# Redesigning a minibinder against a DUF4362 domain-containing protein

The target is a DUF4362 domain-containing protein from Bacillales, possibly a single domain of it, and the binder is an 83-residue helical miniprotein. All structures and outcomes here are computed, and none has been confirmed by experiment.

Target sequence: MLLGCQQENETSNPKKIYSTEDVKESDVVDRHGEISNIDIFETFIDHVRSGVKDEIRISVYTTEGDPIFHNLNYDVNKIQYTYDNSQDVYAGTGKGKESTSCSNIESRNTENGVEYYLTECTSEVGNSFYFRVSN

Starting design: QRRLGVAREMRDRVERGEEPEDFEDFVREQRDEEGELREDYRRSGNIEYYIEQFQELLQLANRNPPYREAKDELRAILRVLRQ

Predicted starting complex, target first:
Amino acid sequence: MLLGCQQENETSNPKKIYSTEDVKESDVVDRHGEISNIDIFETFIDHVRSGVKDEIRISVYTTEGDPIFHNLNYDVNKIQYTYDNSQDVYAGTGKGKESTSCSNIESRNTENGVEYYLTECTSEVGNSFYFRVSN
Amino acid sequence: QRRLGVAREMRDRVERGEEPEDFEDFVREQRDEEGELREDYRRSGNIEYYIEQFQELLQLANRNPPYREAKDELRAILRVLRQ
Repeated sequence: MLLGCQQENETSNPKKIYSTEDVKESDVVDRHGEISNIDIFETFIDHVRSGVKDEIRISVYTTEGDPIFHNLNYDVNKIQYTYDNSQDVYAGTGKGKESTSCSNIESRNTENGVEYYLTECTSEVGNSFYFRVSN
Repeated sequence: QRRLGVAREMRDRVERGEEPEDFEDFVREQRDEEGELREDYRRSGNIEYYIEQFQELLQLANRNPPYREAKDELRAILRVLRQ
């Protein structure tokens, strides 16, 4: 009974009942390489480079259809990045939001497109950010 | 034999500077020619332990950019373990 019928208290369930949190119309959305709202991302990059505050969310679907949210909040001094895998069925004990502060968002050209990444972050959480815009 | 410590083994390899292709190969080798998990995972009776191990590897791949290409295969393994 105890192990096999583990009682789910609705407030302590790691599988959030908010699994219905939707990808929003304002999100940049990456569905297995198919990107929606790329103009919102490009505007964010322009704002960072011109010292204008901006905040976006990039929603990346897993192969299981769960969204992983990447929040980038540029406050003119730093980019505050939040990685949120709360809805990822395979997140395990690492499930939830983790945040870090980074100095820049940079890009490089690759054979498969332009890759964007965060630099000079206060923690390894920043390495969870990865966004590729295909050629 | 049980495949205890797969996450520890791969973490050690990554820390030694193992090439990302070797990590990808290691992950791929966890399934046989038919695409089934190696028999000792399924027969161990410790399925929850192996789920945790592969979840740790998924986090490792997510936090180490050169190794991110293995994430899809790790998810495939987790999908089979959850059957």

The binder meets the target with helices 3 and 4. Binder Gln55, Leu78 and Arg82 rest against Tyr90 in a target loop, while Arg75 and Arg79 form salt bridges to nearby acidic residues. At the end of helix 3, Asn62 and Arg63 hydrogen-bond to target Ser128, and Pro65 and Arg68 follow, lying against target Asn127 and Tyr130. Every change below is in the binder, and each design is built on and compared with the best so far, called the working design.

## Design 1

Incorporating E24L, Q55K and E69D is predicted to reduce affinity sharply. No reliable pose emerges. Of the original residues, only Gln55 steadily touches the target, at Tyr90, and the contacts do not reveal which change is responsible.

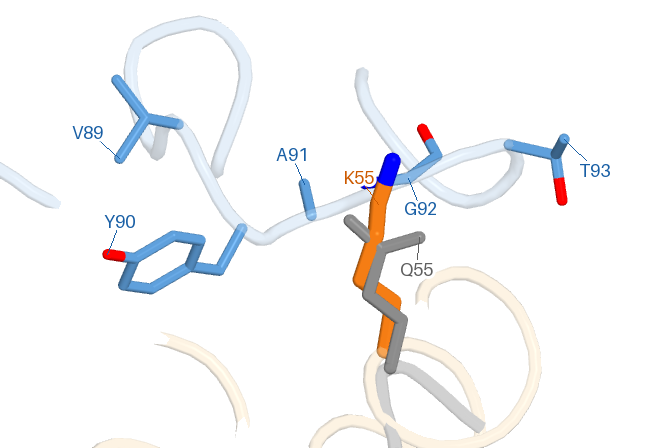
Q55K laid onto the earlier pose near target Tyr90 and Gly92, with the old side chain gray, the new one orange and target residues blue. These views use one predicted model apiece and draw its polar contacts as dashes; the text goes by what most predictions agree on, which may be fewer bonds.

## Design 2

With Q55W, N62E and R68F applied, predicted binding is greatly reduced. The binder cannot be placed with confidence. Asn62 had hydrogen-bonded to target Tyr83 and Ser128, and a glutamate there may be repelled by target Glu98, though either new aromatic ring could also fit poorly.

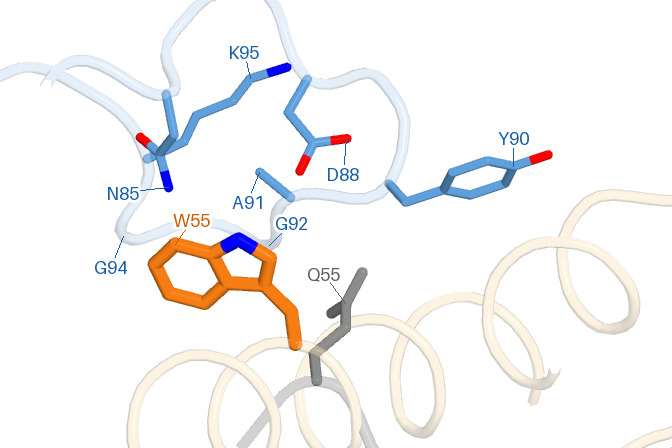
Q55W near target Asp88, Tyr90 and Gly92.

## Design 3

The binder is changed by R68S, L78V and R82M. What follows for predicted binding is severe impairment. Val78 and Met82 still reach target Tyr90, but the short Ser68 loses target Tyr130, and Asn62 drops its hydrogen bond to target Ser128. These losses may outweigh any relief from removing a positive charge near target Arg108.

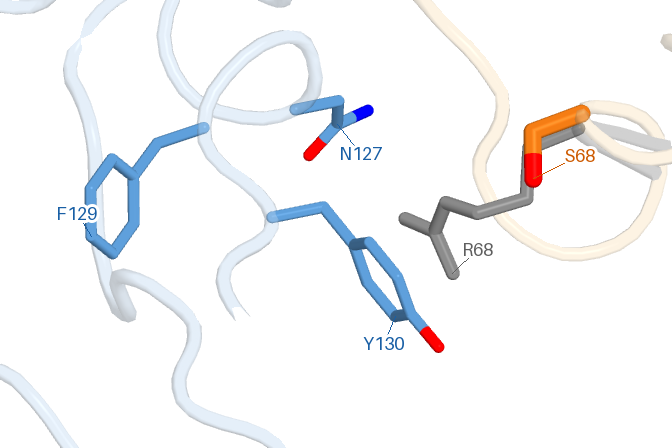
R68S near target Asn127 and Tyr130.

## Design 4

The D32G, E33R and Q55K variant is predicted to bind more strongly than the working design. Lys55 keeps the contact with target Tyr90 and adds Gly92, its long chain plausibly covering more of the loop. Positions 32 and 33 in helix 2 stay off the interface, though they make the binder less negative. Q55K also appears in design 1, so its companions evidently matter. All three changes carry forward.

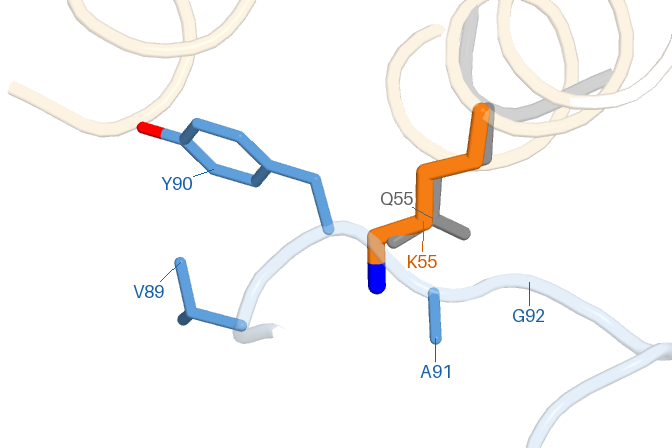
Q55K near target Tyr90, Ala91 and Gly92.

## Design 5

Incorporating L58A, R68K and D72N is expected to weaken binding greatly. No dependable pose is found. Leu58 had only grazed target Tyr90, and Asp72 target Thr63, while Arg68 lay against target Tyr130. Alanine might remove packing that supports the binder's helices.

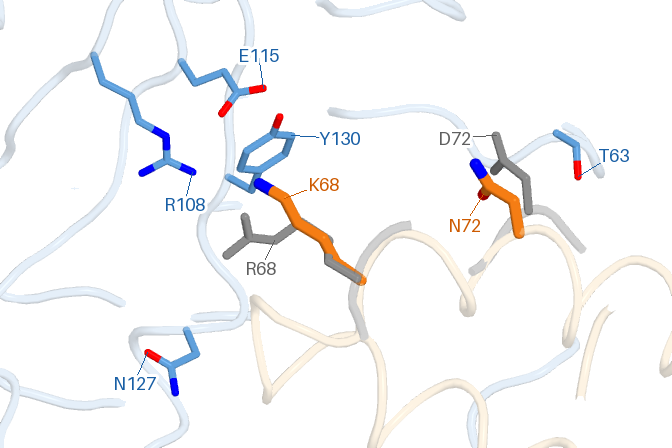
R68K and D72N laid onto the earlier pose near target Thr63, Arg108 and Tyr130.

## Design 6

With K55R, L58F and R75K applied, modelled binding falls steeply. The pose becomes uncertain. Arg75 had bridged target Glu64 and Asp88 while lying against Thr62 and Tyr90. Lysine keeps the charge but lacks the broad guanidinium group that can engage both acids, which may contribute.

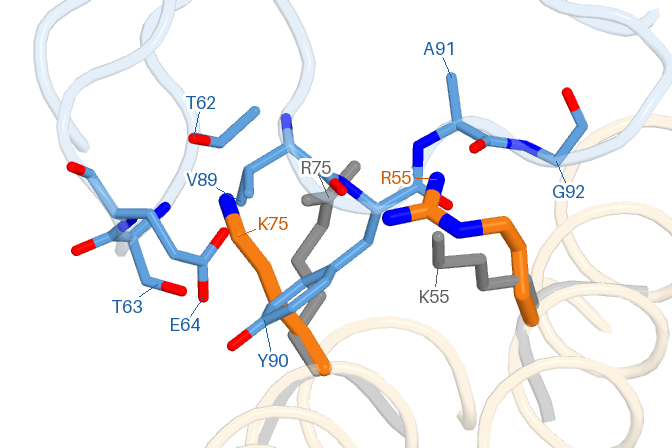
R75K and K55R laid onto the earlier pose near target Glu64, Tyr90 and Gly92.

## Design 7

The binder receives R63L, R68I and E69K. The predicted result is a large loss of affinity. Leu63 keeps the backbone hydrogen bond to target Asn127 and the contact with Glu124, but gives up the Glu98 salt bridge, the Ser128 hydrogen bond and Val125. Ile68 still meets target Tyr130, yet the binder shifts and Lys55 leaves target Gly92. Arginine's polar tip probably helps hold the pose.

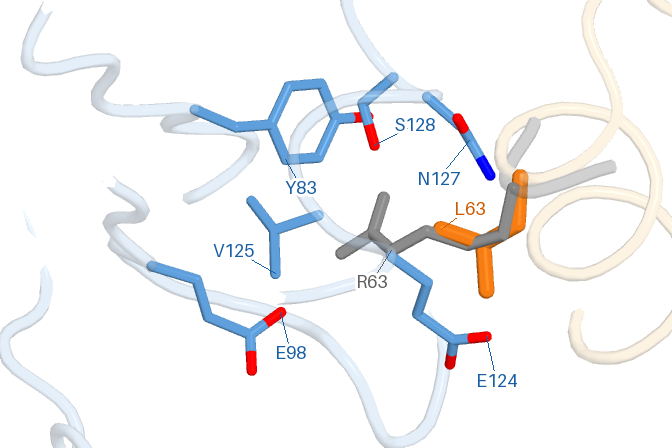
R63L near target Glu98, Glu124 and Ser128.

## Design 8

The R63N, L78M and R82P variant appears in the model to bind far less strongly than the working design. It has no settled pose. Asparagine is short and neutral, so it cannot replace Arg63's salt bridge to target Glu98. Proline may also disturb the end of helix 4, beside target Tyr90.

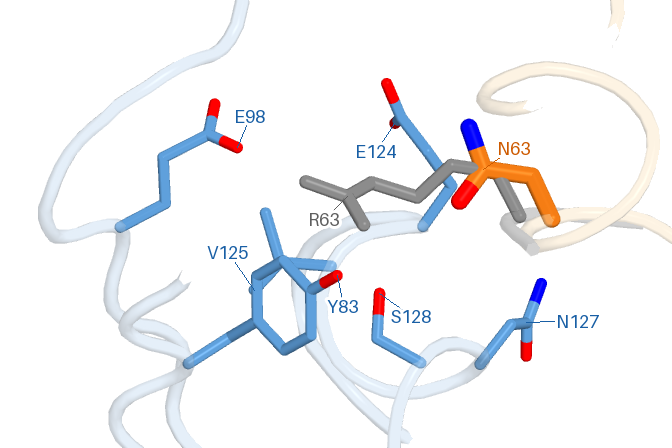
R63N laid onto the earlier pose near target Glu98, Val125 and Ser128.

## Design 9

Incorporating K55V, P65S and R79L is predicted to cut affinity heavily. No trustworthy placement results. Leucine cannot reproduce Arg79's salt bridge to target Glu64, valine has less reach than Lys55 along the target's Tyr90 loop, and serine replaces the ring that rested on target Asn127. Any of these could matter.

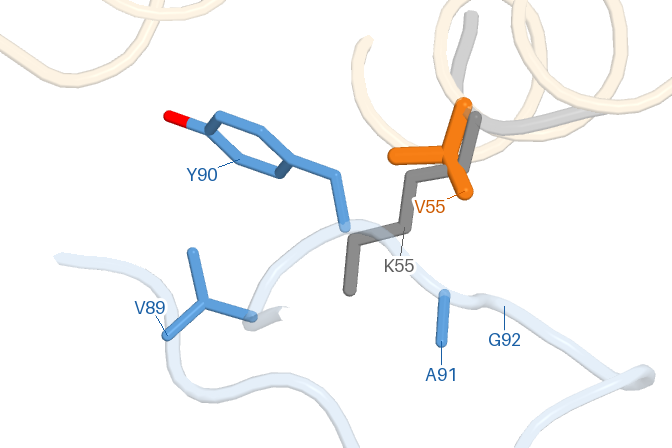
K55V near target Tyr90 and Gly92.

## Design 10

With L58F, Q59M and L78V applied, binding is expected to be much weaker. The model offers no firm pose. Methionine cannot make Gln59's hydrogen bond to the backbone of target Gly94, and both leucines beside target Tyr90 change shape, possibly spoiling the fit around that ring.

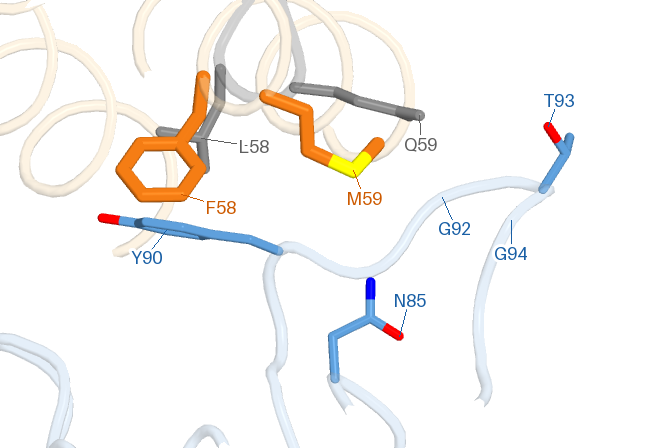
Q59M and L58F near target Tyr90 and Gly94.

## Design 11

The binder is changed by N62H, P65K and R82K. What follows for computed binding is impairment. His62 only brushes target Tyr83 and Ser128, where asparagine made hydrogen bonds. Lys65 trades proline's contact with target Asn127 for a probably repulsive position near target Arg108. Lys82 sits closer against target Tyr90, apparently without compensating.

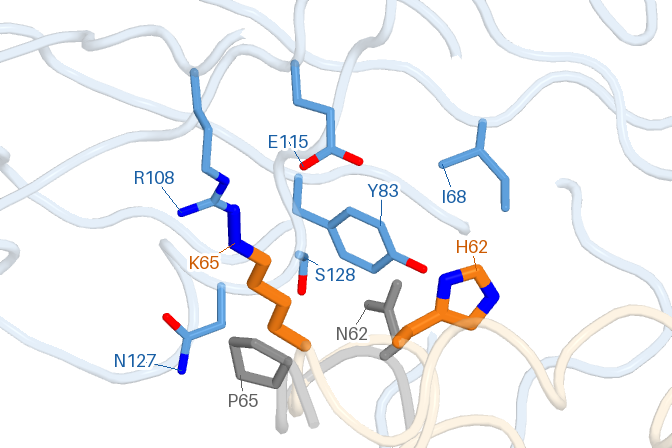
N62H and P65K near target Tyr83, Arg108 and Ser128.

## Design 12

The K55Q, N62R and R68Q variant is predicted to bind less strongly than the working design. Arg62 gains a salt bridge to target Glu98, but neighboring Arg63 loses target Val125 and Ser128, suggesting that two arginines crowd this site. Gln68 retains target Tyr130, while Gln55 lets go of target Gly92 and Arg79 loses its backbone hydrogen bond to target Tyr90.

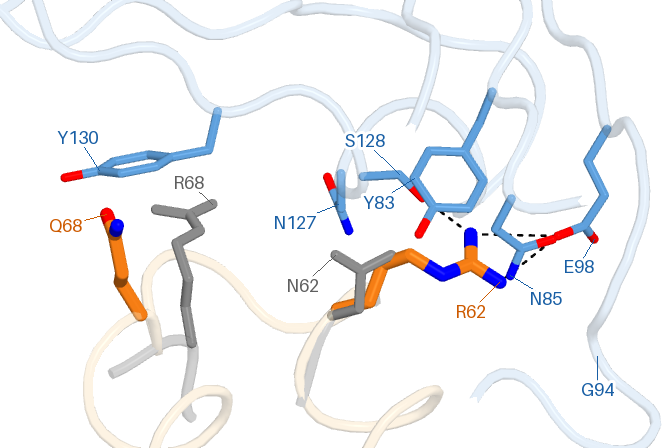
N62R and R68Q near target Glu98, Ser128 and Tyr130.

## Design 13

Incorporating L58V, Q59F and R75F is expected to lower affinity drastically. The complex has no reliable arrangement. Phe75 would put an uncharged ring where arginine paired with target Glu64 and Asp88, and Phe59 cannot hydrogen-bond to target Gly94.

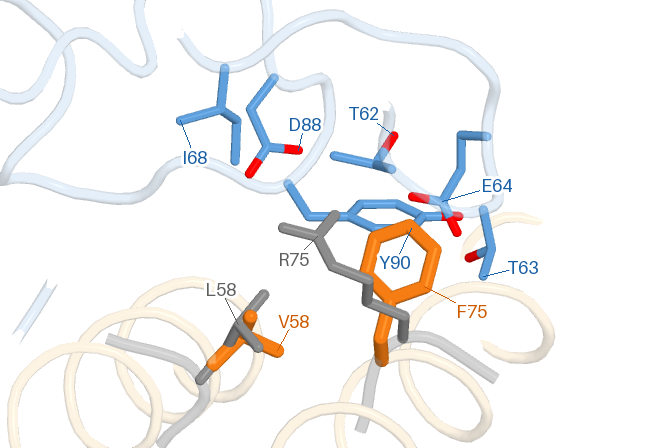
R75F and L58V laid onto the earlier pose near target Glu64, Asp88 and Tyr90.

## Design 14

With E52I, E69F and R75Q applied, predicted binding is strongly reduced. The pose is again unresolved. Glu52 and Glu69 had no lasting target contact, so suspicion falls on Gln75, which is polar but cannot form salt bridges with target Glu64 and Asp88.

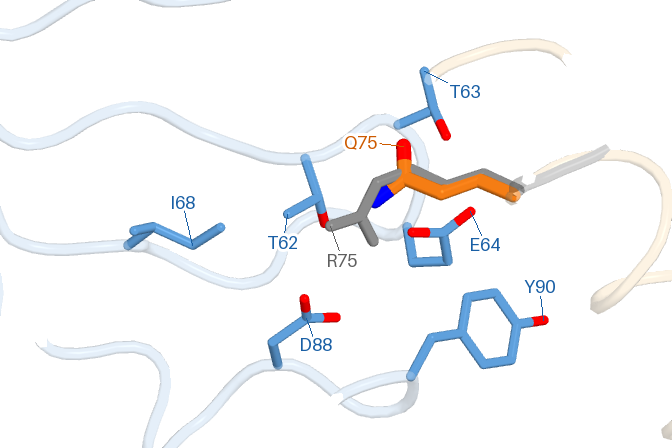
R75Q laid onto the earlier pose near target Glu64 and Asp88.

## Design 15

The binder takes on R63E, R68L and L78V. The modelled consequence is a major loss of binding. No convincing pose remains. Glu63 reverses the charge facing target Glu98, likely turning attraction into repulsion, while smaller side chains replace those against target Tyr130 and Tyr90.

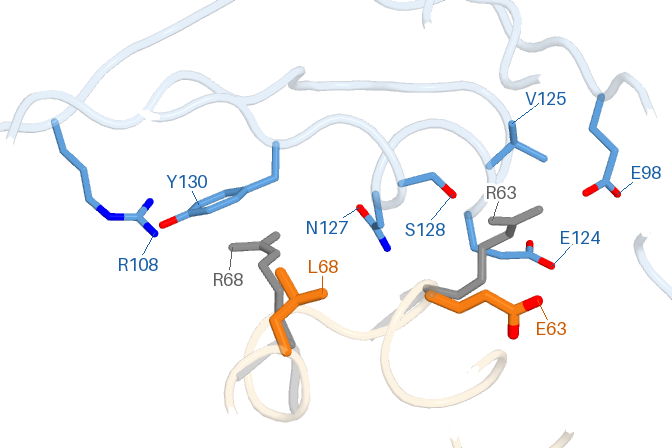
R63E and R68L laid onto the earlier pose near target Glu98, Glu124 and Tyr130.

## Design 16

The E56D, K71V and R82K variant appears in the model to bind more strongly than the working design. Asp56 hydrogen-bonds to target Thr93, which the longer glutamate did not steadily contact. Lys82 rests on target Tyr90, and Val71 stays off the interface. Elsewhere, Arg68 gains a hydrogen bond to the backbone of target Asn127, while Asn62 loses target Ser128. Design 11 also contains R82K, so Asp56 is a plausible but unproven source of the gain. All three changes are kept.

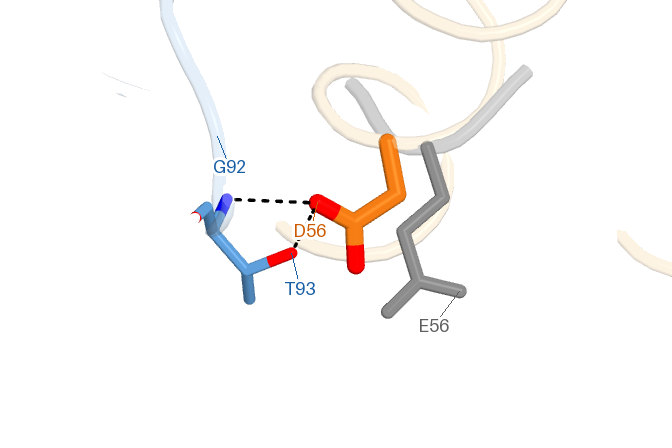
E56D near target Gly92 and Thr93.

## Design 17

Incorporating Q59R, R75I and L78H is predicted to reduce affinity severely. The binder finds no clear placement. Isoleucine cannot keep Arg75's salt bridges to target Glu64 and Asp88, and histidine makes the surface against target Tyr90 more polar. Gln59 had been making only glancing contacts.

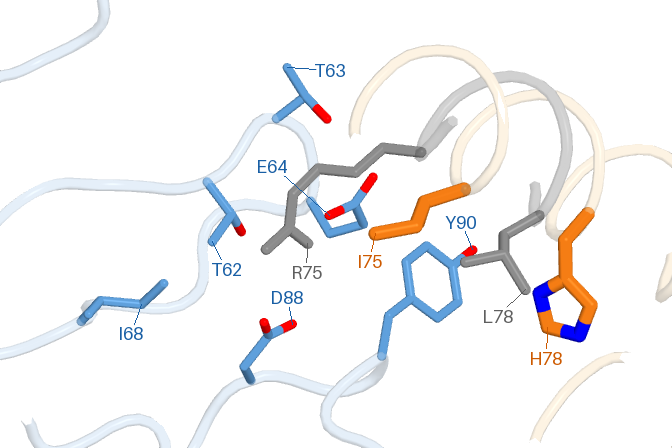
R75I and L78H laid onto the earlier pose near target Glu64, Asp88 and Tyr90.

## Design 18

With A61V, N62V and E69D applied, predicted binding is enhanced. Val62 exchanges asparagine's hydrogen bond to target Tyr83 for packing against Ser128, where a compact side chain may fit without crowding Arg63. Val61 makes no steady target contact. Asp69 gives up a salt bridge that Glu69 had acquired with target Arg132, and Arg68 loses its hydrogen bond to target Asn127, so the contacts explain the gain only partly. All three changes are kept.

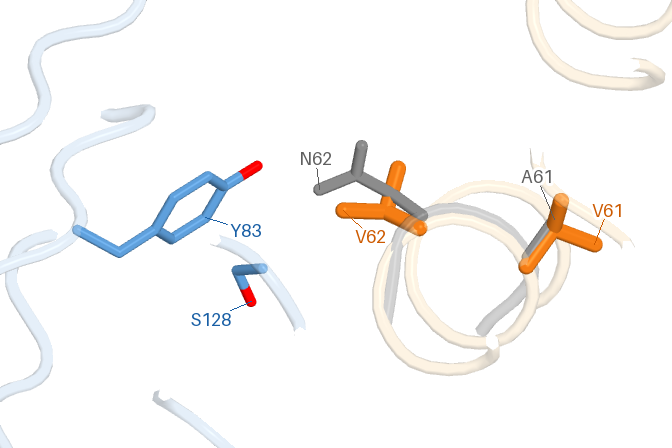
N62V and A61V near target Tyr83 and Ser128.

## The final design

Design 18 is the best overall, with a confidently modelled interface and far stronger predicted binding than the start. It carries D32G, E33R, Q55K, E56D, A61V, N62V, E69D, K71V and R82K.

Final sequence: QRRLGVAREMRDRVERGEEPEDFEDFVREQRGREGELREDYRRSGNIEYYIEQFKDLLQLVVRNPPYRDAVDELRAILRVLKQ

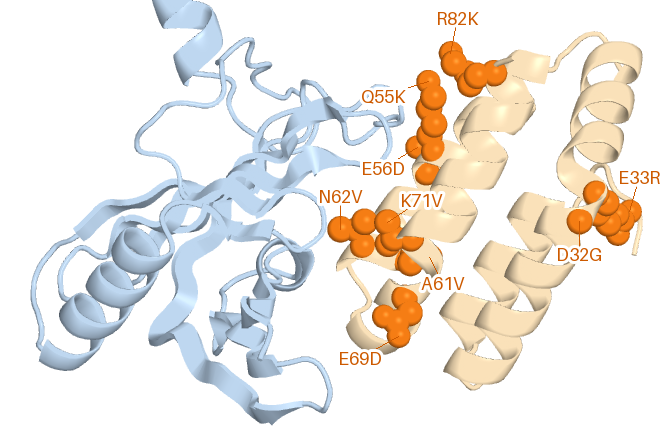
The final complex, with the target pale blue, the binder pale orange and side chains that differ from the start as orange spheres.

## What this target wants

Because changes came in threes, these preferences are inferences. The predictions favor arginine at binder position 63, facing target Glu98 and Ser128, and at 75 and 79, facing target Glu64, with Arg75 also reaching Asp88. Around target Tyr90 they favor leucine at 58 and 78 and the long chain of lysine at 55 and 82. A short aspartate at 56 suits target Thr93, a compact valine at 62 suits Ser128, and Pro65 and Arg68 cover target Asn127 and Tyr130.

The predictions disfavor replacing the interface arginines at 63, 68, 75 and 79, even with lysine where it was tried. They also argue against reshaping the two leucines, putting bulky or charged residues at 62, and placing a lysine at 65 beside target Arg108.